The site on this target, a bacterial carrier domain-containing protein, mixes exposed leucines with acidic and other polar side chains. A binder has to cover the greasy parts without stripping water from polar groups that it cannot pair.

Target sequence: MRKLTIEHLNQIIHECMGEPNIVTEDGLDNTFPELGCDSLAILQVEARLTQDFGVPIQELMFQKMTPRLALAYVNDNAANNDYIHMGV

Starting design, an 80-residue minibinder: SPAAREAASLAARLVAAVGDVKGQIADDERMLREDSDLSEGDAEAVRRRIVRDKQRIPDAIAYNTQRIIDIIEKGIRESQ

The predicted pose of the binder on its target:
């Protein structure tokens, strides 16, 4: 139900930095600093992802994080939370 | 305790990130004072960036202070 998307990431960054559409399909493998996020924006993205999806994200990991990894990390953890009672 | 370590780490990251933005503001203010090659459009964009960056600092402090409090409260509950 709650899936992190490129649009979500861009909305969070836009709210923090005022820059729209920082994350593009071509930039999915660039780190957030490489895309132009400063350390406060990175902290805010981490904060919003933790708050909105309930996943813990380490600062060191996030400074080396890319949008592709963030999408996978958050969406895999959200799926695991939904999966927790399936008996596997 | 794990909660205390998490809260301290977040606080340290917040202080450092605020310091970075303050440095960016100072650099932009210096640019406006000292760069005679700035066009009027570029100078206006720099002025808008300064205003926004100054606003970002208290917003981030408020938001992340609440995160720190929540981390500590959760740790206290879990230690009971």
């Amino acid at each position: 139900m709650r899936k992190l998307t490129i649009e979500h990431l861009n909305q969070i960054i836009h709210e923090c930095m005022g820059e729209p559409n920082i994350v593009t399909e071509d930039g999915l493998d660039n780190t957030f600093p490489e895309l132009g996020c400063d350390s406060l924006a990175i902290l805010q993205v981490e904060a919003r992802l933790t708050q909105d999806f309930g996943v813990p994200i380490q600062e060191l990991m996030f400074q080396k994080m890319t949008p592709r990894l963030a999408l996978a990390y958050v969406n895999d953890n959200a799926a695991n939370n939904d999966y927790i009672h399936m008996g596997v | 305790s794990p909660a205390a370590r998490e809260a301290a780490s977040l606080a340290a990251r917040l202080v450092a990130a605020v310091g970075d933005v303050k440095g960016q503001i100072a650099d932009d203010e210096r640019m406006l004072r000292e760069d005679s090659d700035l066009s009027e459009g570029d100078a206006e964009a720099v002025r808008r960036r300064i205003v926004r960056d100054k606003q970002r600092i208290p917003d981030a402090i408020a938001y992340n202070t609440q995160r720190i409090i929540d981390i500590i409260e959760k740790g206290i509950r879990e230690s009971q």

All structures and binding outcomes here are predictions, with no measurements behind them. Each trial made swaps in the reference, the best design so far, which began as the starting design.

## Trial 1: Y63F

Y63, on the binder's second helix, lay against target A47 and R48 and hydrogen-bonded to Q51. Adding Y63F was predicted to make binding no different, and it was not kept. F63 touched target A47 and Q51, and binder N64 gained a hydrogen bond to target Q44. The hydroxyl appeared dispensable.

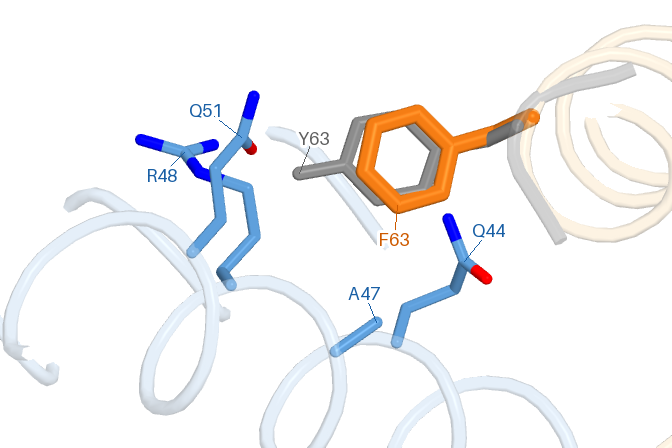
Y63F near target A47, R48 and Q51, with the old side chain gray, the new one orange and target residues blue. Dashes in these pictures mark polar contacts in a single prediction; the discussion ignores those that don't recur across predictions.

## Trial 2: R13M

R13, on the binder's first helix, formed salt bridges with target E46 and E59. Relative to the reference, R13M seemed to leave modelled complex formation unaffected and was dropped. M13 made no lasting contact, suggesting that the bridges added little, as is common for ion pairs exposed to water.

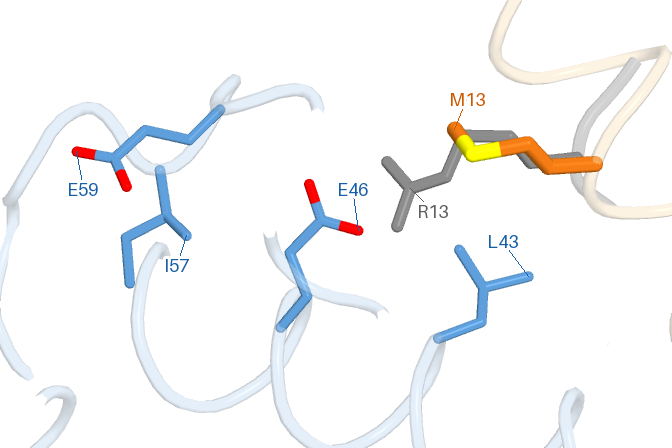
R13M near target L43, E46 and E59.

## Trial 3: R67Y

Binder R67, on the second helix, rested on target A47. The predicted outcome of R67Y was no real change in binding, so the reference stood. Y67 touched target A47 and Q51, and a charge seemed unnecessary here.

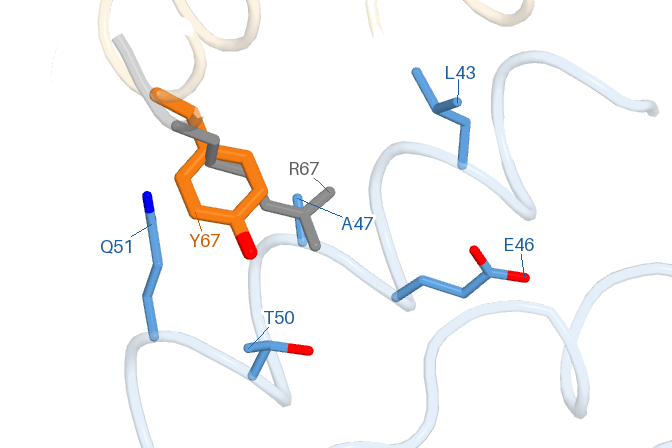
R67Y near target E46, A47 and Q51.

## Trial 4: D20N+R56D+Y63H

Binder D20 hydrogen-bonded to target S39, and Y63 lay on A47 and R48. Binder R56, on the second helix, paired with target D38, hydrogen-bonded to the C16 backbone and touched M17 and L40. With these swaps, the binder was predicted to bind far less readily and was discarded. No reliable bound structure emerged. Repulsion between D56 and target D38 was plausible, but no swap was tested alone.

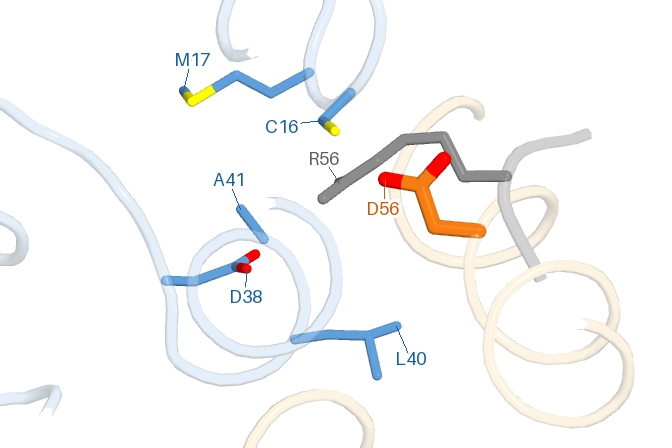
R56D near target C16, M17, D38 and L40.

## Trial 5: R13V

Binder R13 still paired with target E46 and E59. The R13V variant was expected to bind about as tightly as the reference and was set aside. V13 touched target L43 and E59, and binder N64 bonded to target Q44, perhaps offsetting the lost ion pairs.

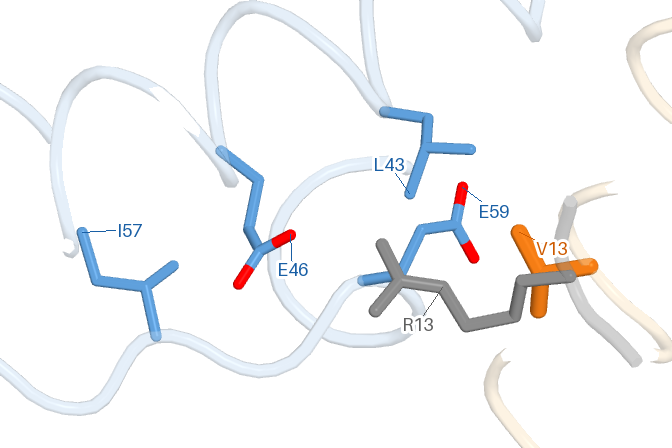
R13V near target L43, E46 and E59.

## Trial 6: R13G+V21F+R67D

Binder R13 met target E46 and E59, V21 on the first helix touched target L40, and R67 touched A47. Adding these swaps was predicted to make binding much weaker, and none was kept. The complex could not be modelled with confidence. Glycine might have loosened the helix, phenylalanine crowded target L40, or aspartate repelled target E46.

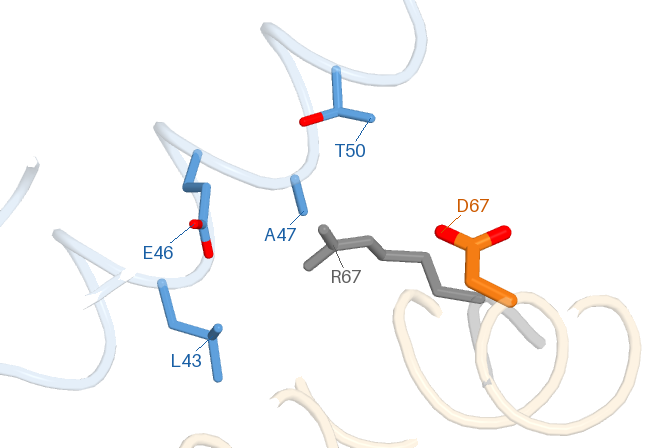
R67D near target E46 and A47, with the variant laid onto the earlier design's pose.

## Trial 7: R13I

This swap also replaced the binder arginine paired with target E46 and E59. R13I seemed to leave predicted complex formation unaffected, so the reference stayed. I13 leaned on target L43, and binder N64 again bonded to target Q44. Methionine, valine and isoleucine had all been tolerated here without benefit.

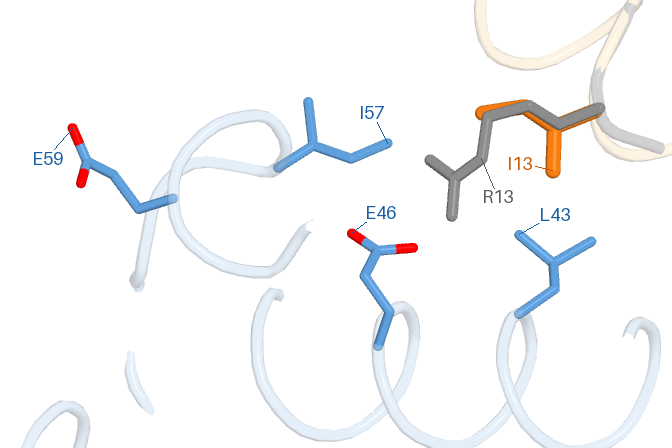
R13I near target L43, E46 and E59.

## Trial 8: R56I

Binder R56 spanned target C16, M17, D38 and L40. The computed outcome of R56I was a gain in binding, and the variant became the reference. I56 touched only target C16. Binder A60 and N64 picked up target Q44, while binder D20 and Q24 lost their hydrogen bonds to target S39 and D38. Sparing arginine the cost of shedding water may have helped, but the contacts did not explain the gain.

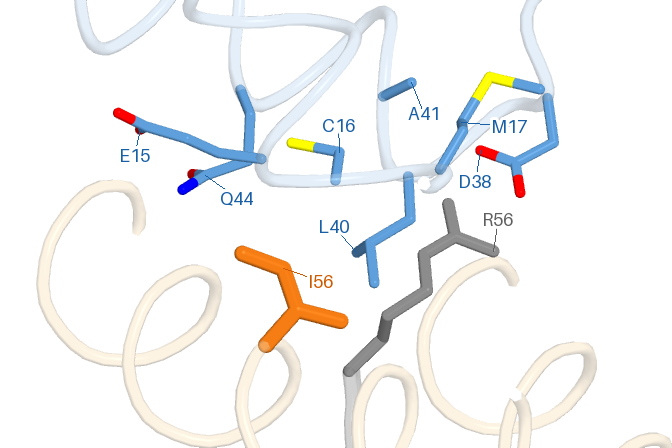
R56I near target C16, M17, D38 and L40.

## Trial 9: R13K+A17N+V21I

On the binder's first helix, R13 now touched target L43 and F62 and paired with E46, A17 sat against S39 and L40, and V21 against L40. With these swaps, the binder was predicted to bind far less readily, and the reference was retained. No dependable pose was found. Asparagine may have been too large and polar beside target L40, though the swaps could not be separated.

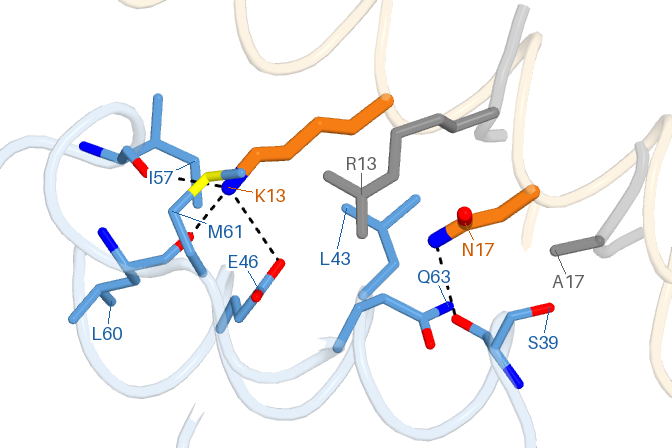
R13K and A17N near target S39, L43 and E46.

## Trial 10: D70N

Binder D70, on the second helix, had no persistent target contact. The D70N variant was expected to bind about as tightly as the reference and went no further. N70 also stayed clear of the target, which probably made the charge unimportant.

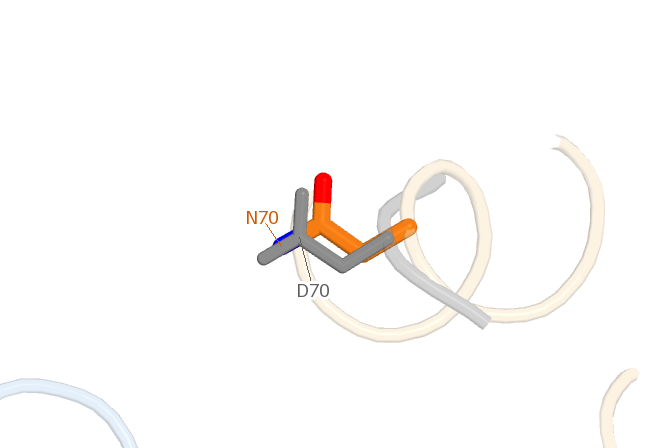
D70N, with no target residue close enough to be drawn.

## Trial 11: A17S+D59A+A60K

Binder A17 sat against target S39 and L40. On the binder's second helix, D59 grazed target Q44, and A60 touched L40 and Q44. Adding these swaps was predicted to make binding much weaker, and they were dropped. The binding mode became uncertain. Polar groups at both alanine positions may have suited target L40 poorly, but no single swap could be blamed.

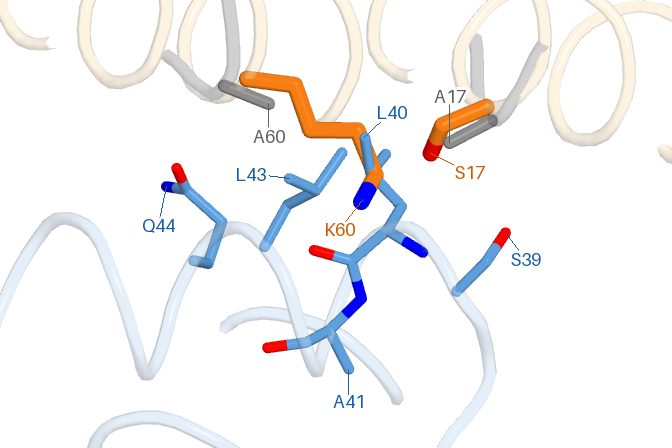
A60K and A17S near target S39, L40 and Q44, with the variant laid onto the earlier design's pose.

## Trial 12: L10A

Binder L10, on the first helix, only brushed target L43. L10A seemed to strongly disfavor modelled complex formation and was not kept. No convincing complex remained. So light a contact did not explain the loss; the leucine may also have supported the binder's own packing.

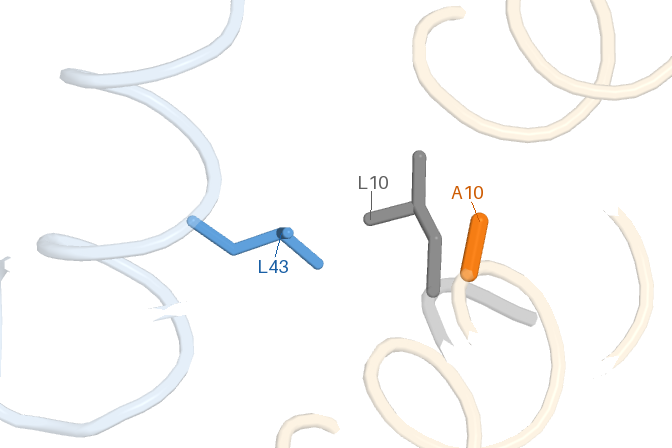
L10A near target L43.

## Trial 13: R52H

Binder R52, on the second helix, lay along target M17 and G18 and hydrogen-bonded to the M17 backbone. The predicted outcome of R52H was a loss of binding, so arginine stayed. H52 bonded to the target backbone at E15, C16 and G18, but binder A60 and N64 lost target Q44. The shorter side chain may have gained its local bonds at the expense of the fit farther along the helix.

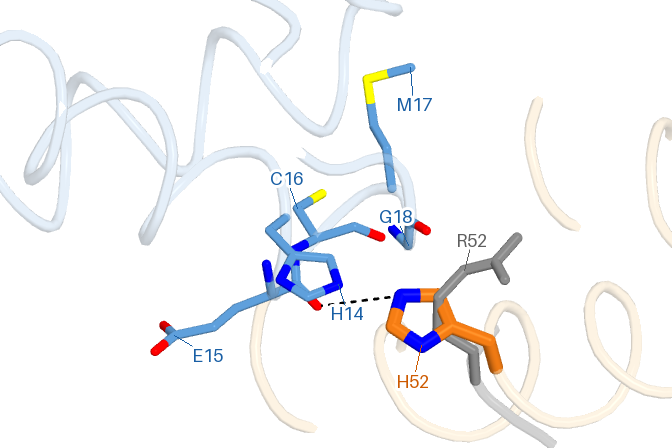
R52H near target E15, C16, M17 and G18.

## Trial 14: R13K+I56R+R67V

Binder R13 touched target L43 and F62, I56 touched C16, and R67 touched A47. Both arginines paired with target E46. With these swaps, the binder was predicted to bind more readily and became the reference, undoing the earlier R56I.

The pose shifted. K13 kept target L43 and E46 and hydrogen-bonded to the L60 backbone, R56 regained target D38 and L40, and V67 rested on target Q51. Binder E6 reached target I57 and its backbone, and binder D20 recovered target S39, while binder A60 and Y63 lost target Q44 and Q51, respectively. The new seating may have explained the gain, which belonged to the swaps jointly.

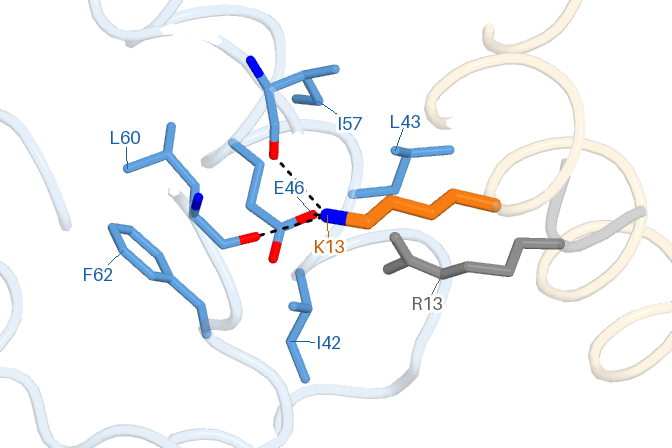
R13K near target L43, E46 and L60.

## Trial 15: A60L

Binder A60 sat against target L40. The A60L variant was expected to bind less tightly than the reference and was set aside. The new leucine touched target L40 and Q44, but binder D53 now lay close to target D38. The added bulk may have nudged the helix and brought these like charges together.

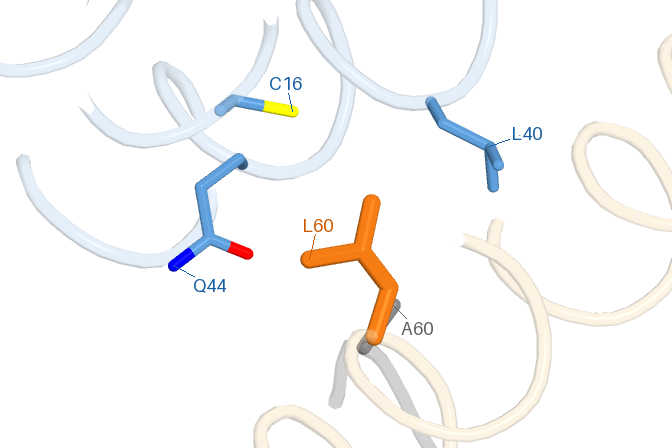
A60L near target C16, L40 and Q44.

## Trial 16: E6A+K13R+V67R

Binder E6, early in the first helix, lay along target P56, I57 and Q58 and bonded to the I57 backbone. Binder K13 met target L43, E46 and L60, and V67 met Q51. Adding these swaps was predicted to make binding weaker, so the reference held. A6 lost touch with the target, and both arginines paired with target E46. Losing the backbone bonds to target I57 and L60 may have mattered, though neither loss was isolated.

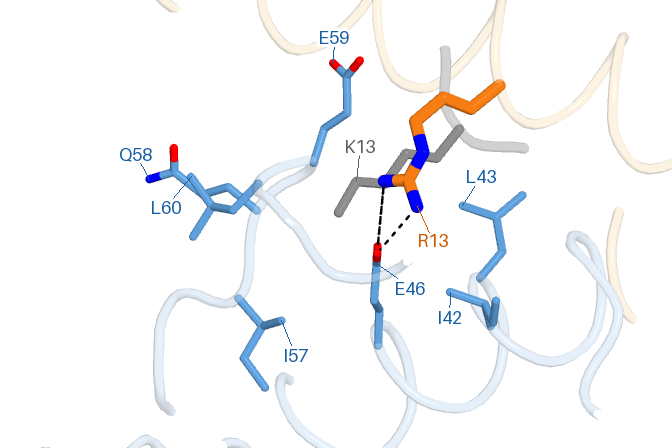
K13R near target L43, E46, E59 and L60.

## Trial 17: P2F

Binder P2, at the start of the first helix, made no lasting target contact. P2F seemed to favor modelled complex formation and became the reference. F2 rested on target P56, and binder E6 added hydrogen bonds to the side chain and backbone of target Q58. Aromatic rings pair well with proline, and this contact probably steadied the end of the helix.

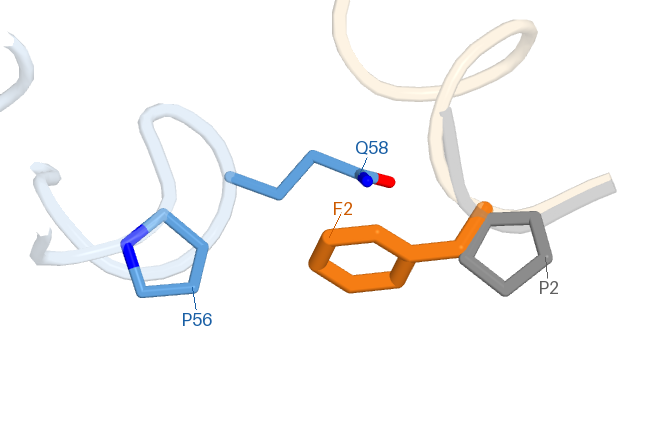
P2F near target P56 and Q58.

## Trial 18: F2E

Binder F2 lay on target P56. The predicted outcome of F2E was a loss of binding, so phenylalanine stayed. E2 only skimmed target P56 and Q58, and binder E6 lost its bonds to target Q58. This suggested that the ring itself mattered, beyond simply removing proline.

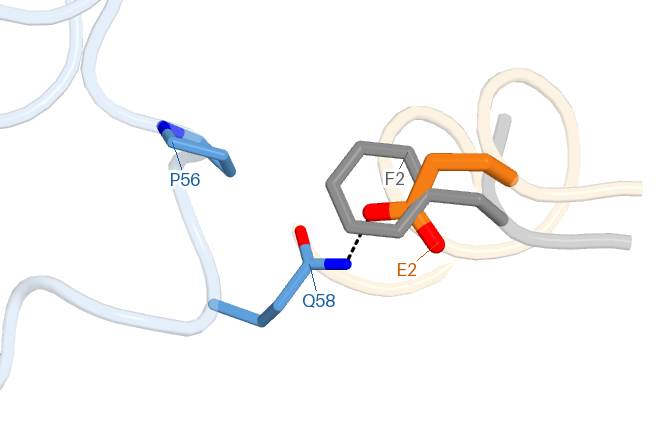
F2E near target P56 and Q58.

## What this target wants

The best design came from trial 17 and differed from the start by P2F+R13K+R67V. It was predicted to bind far better than the start, with a confidently modelled interface.

Final sequence: SFAAREAASLAAKLVAAVGDVKGQIADDERMLREDSDLSEGDAEAVRRRIVRDKQRIPDAIAYNTQVIIDIIEKGIRESQ

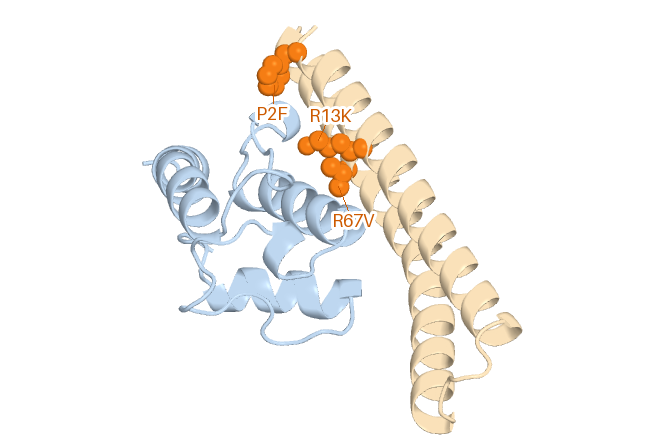
The final complex, with the target pale blue, the binder pale orange and side chains that differ from the start as orange spheres.

The predictions favored a nonpolar center, with binder L10 and L14 on target L43, and binder A17, V21 and A60 on target L40. Position 10 needed more than alanine, whereas position 60 did better with alanine than leucine. At the edge, they favored an aromatic ring at binder position 2 against target P56, beside E6 bonding to target I57 and Q58.

Binder K13 and V67 were favored together, although both positions had tolerated other residues. Binder R52 was preferred to histidine along target M17 and G18. Binder D20, Q24 and R56 met target S39 and D38 in the final model, though isoleucine at 56 had been favored in the starting background.

The predictions argued against trimming binder L10, enlarging A60 or putting glutamate at position 2. Polar swaps at binder position 17, larger residues at 21 and aspartate at 56 or 67 also looked risky, but were tried only in combination.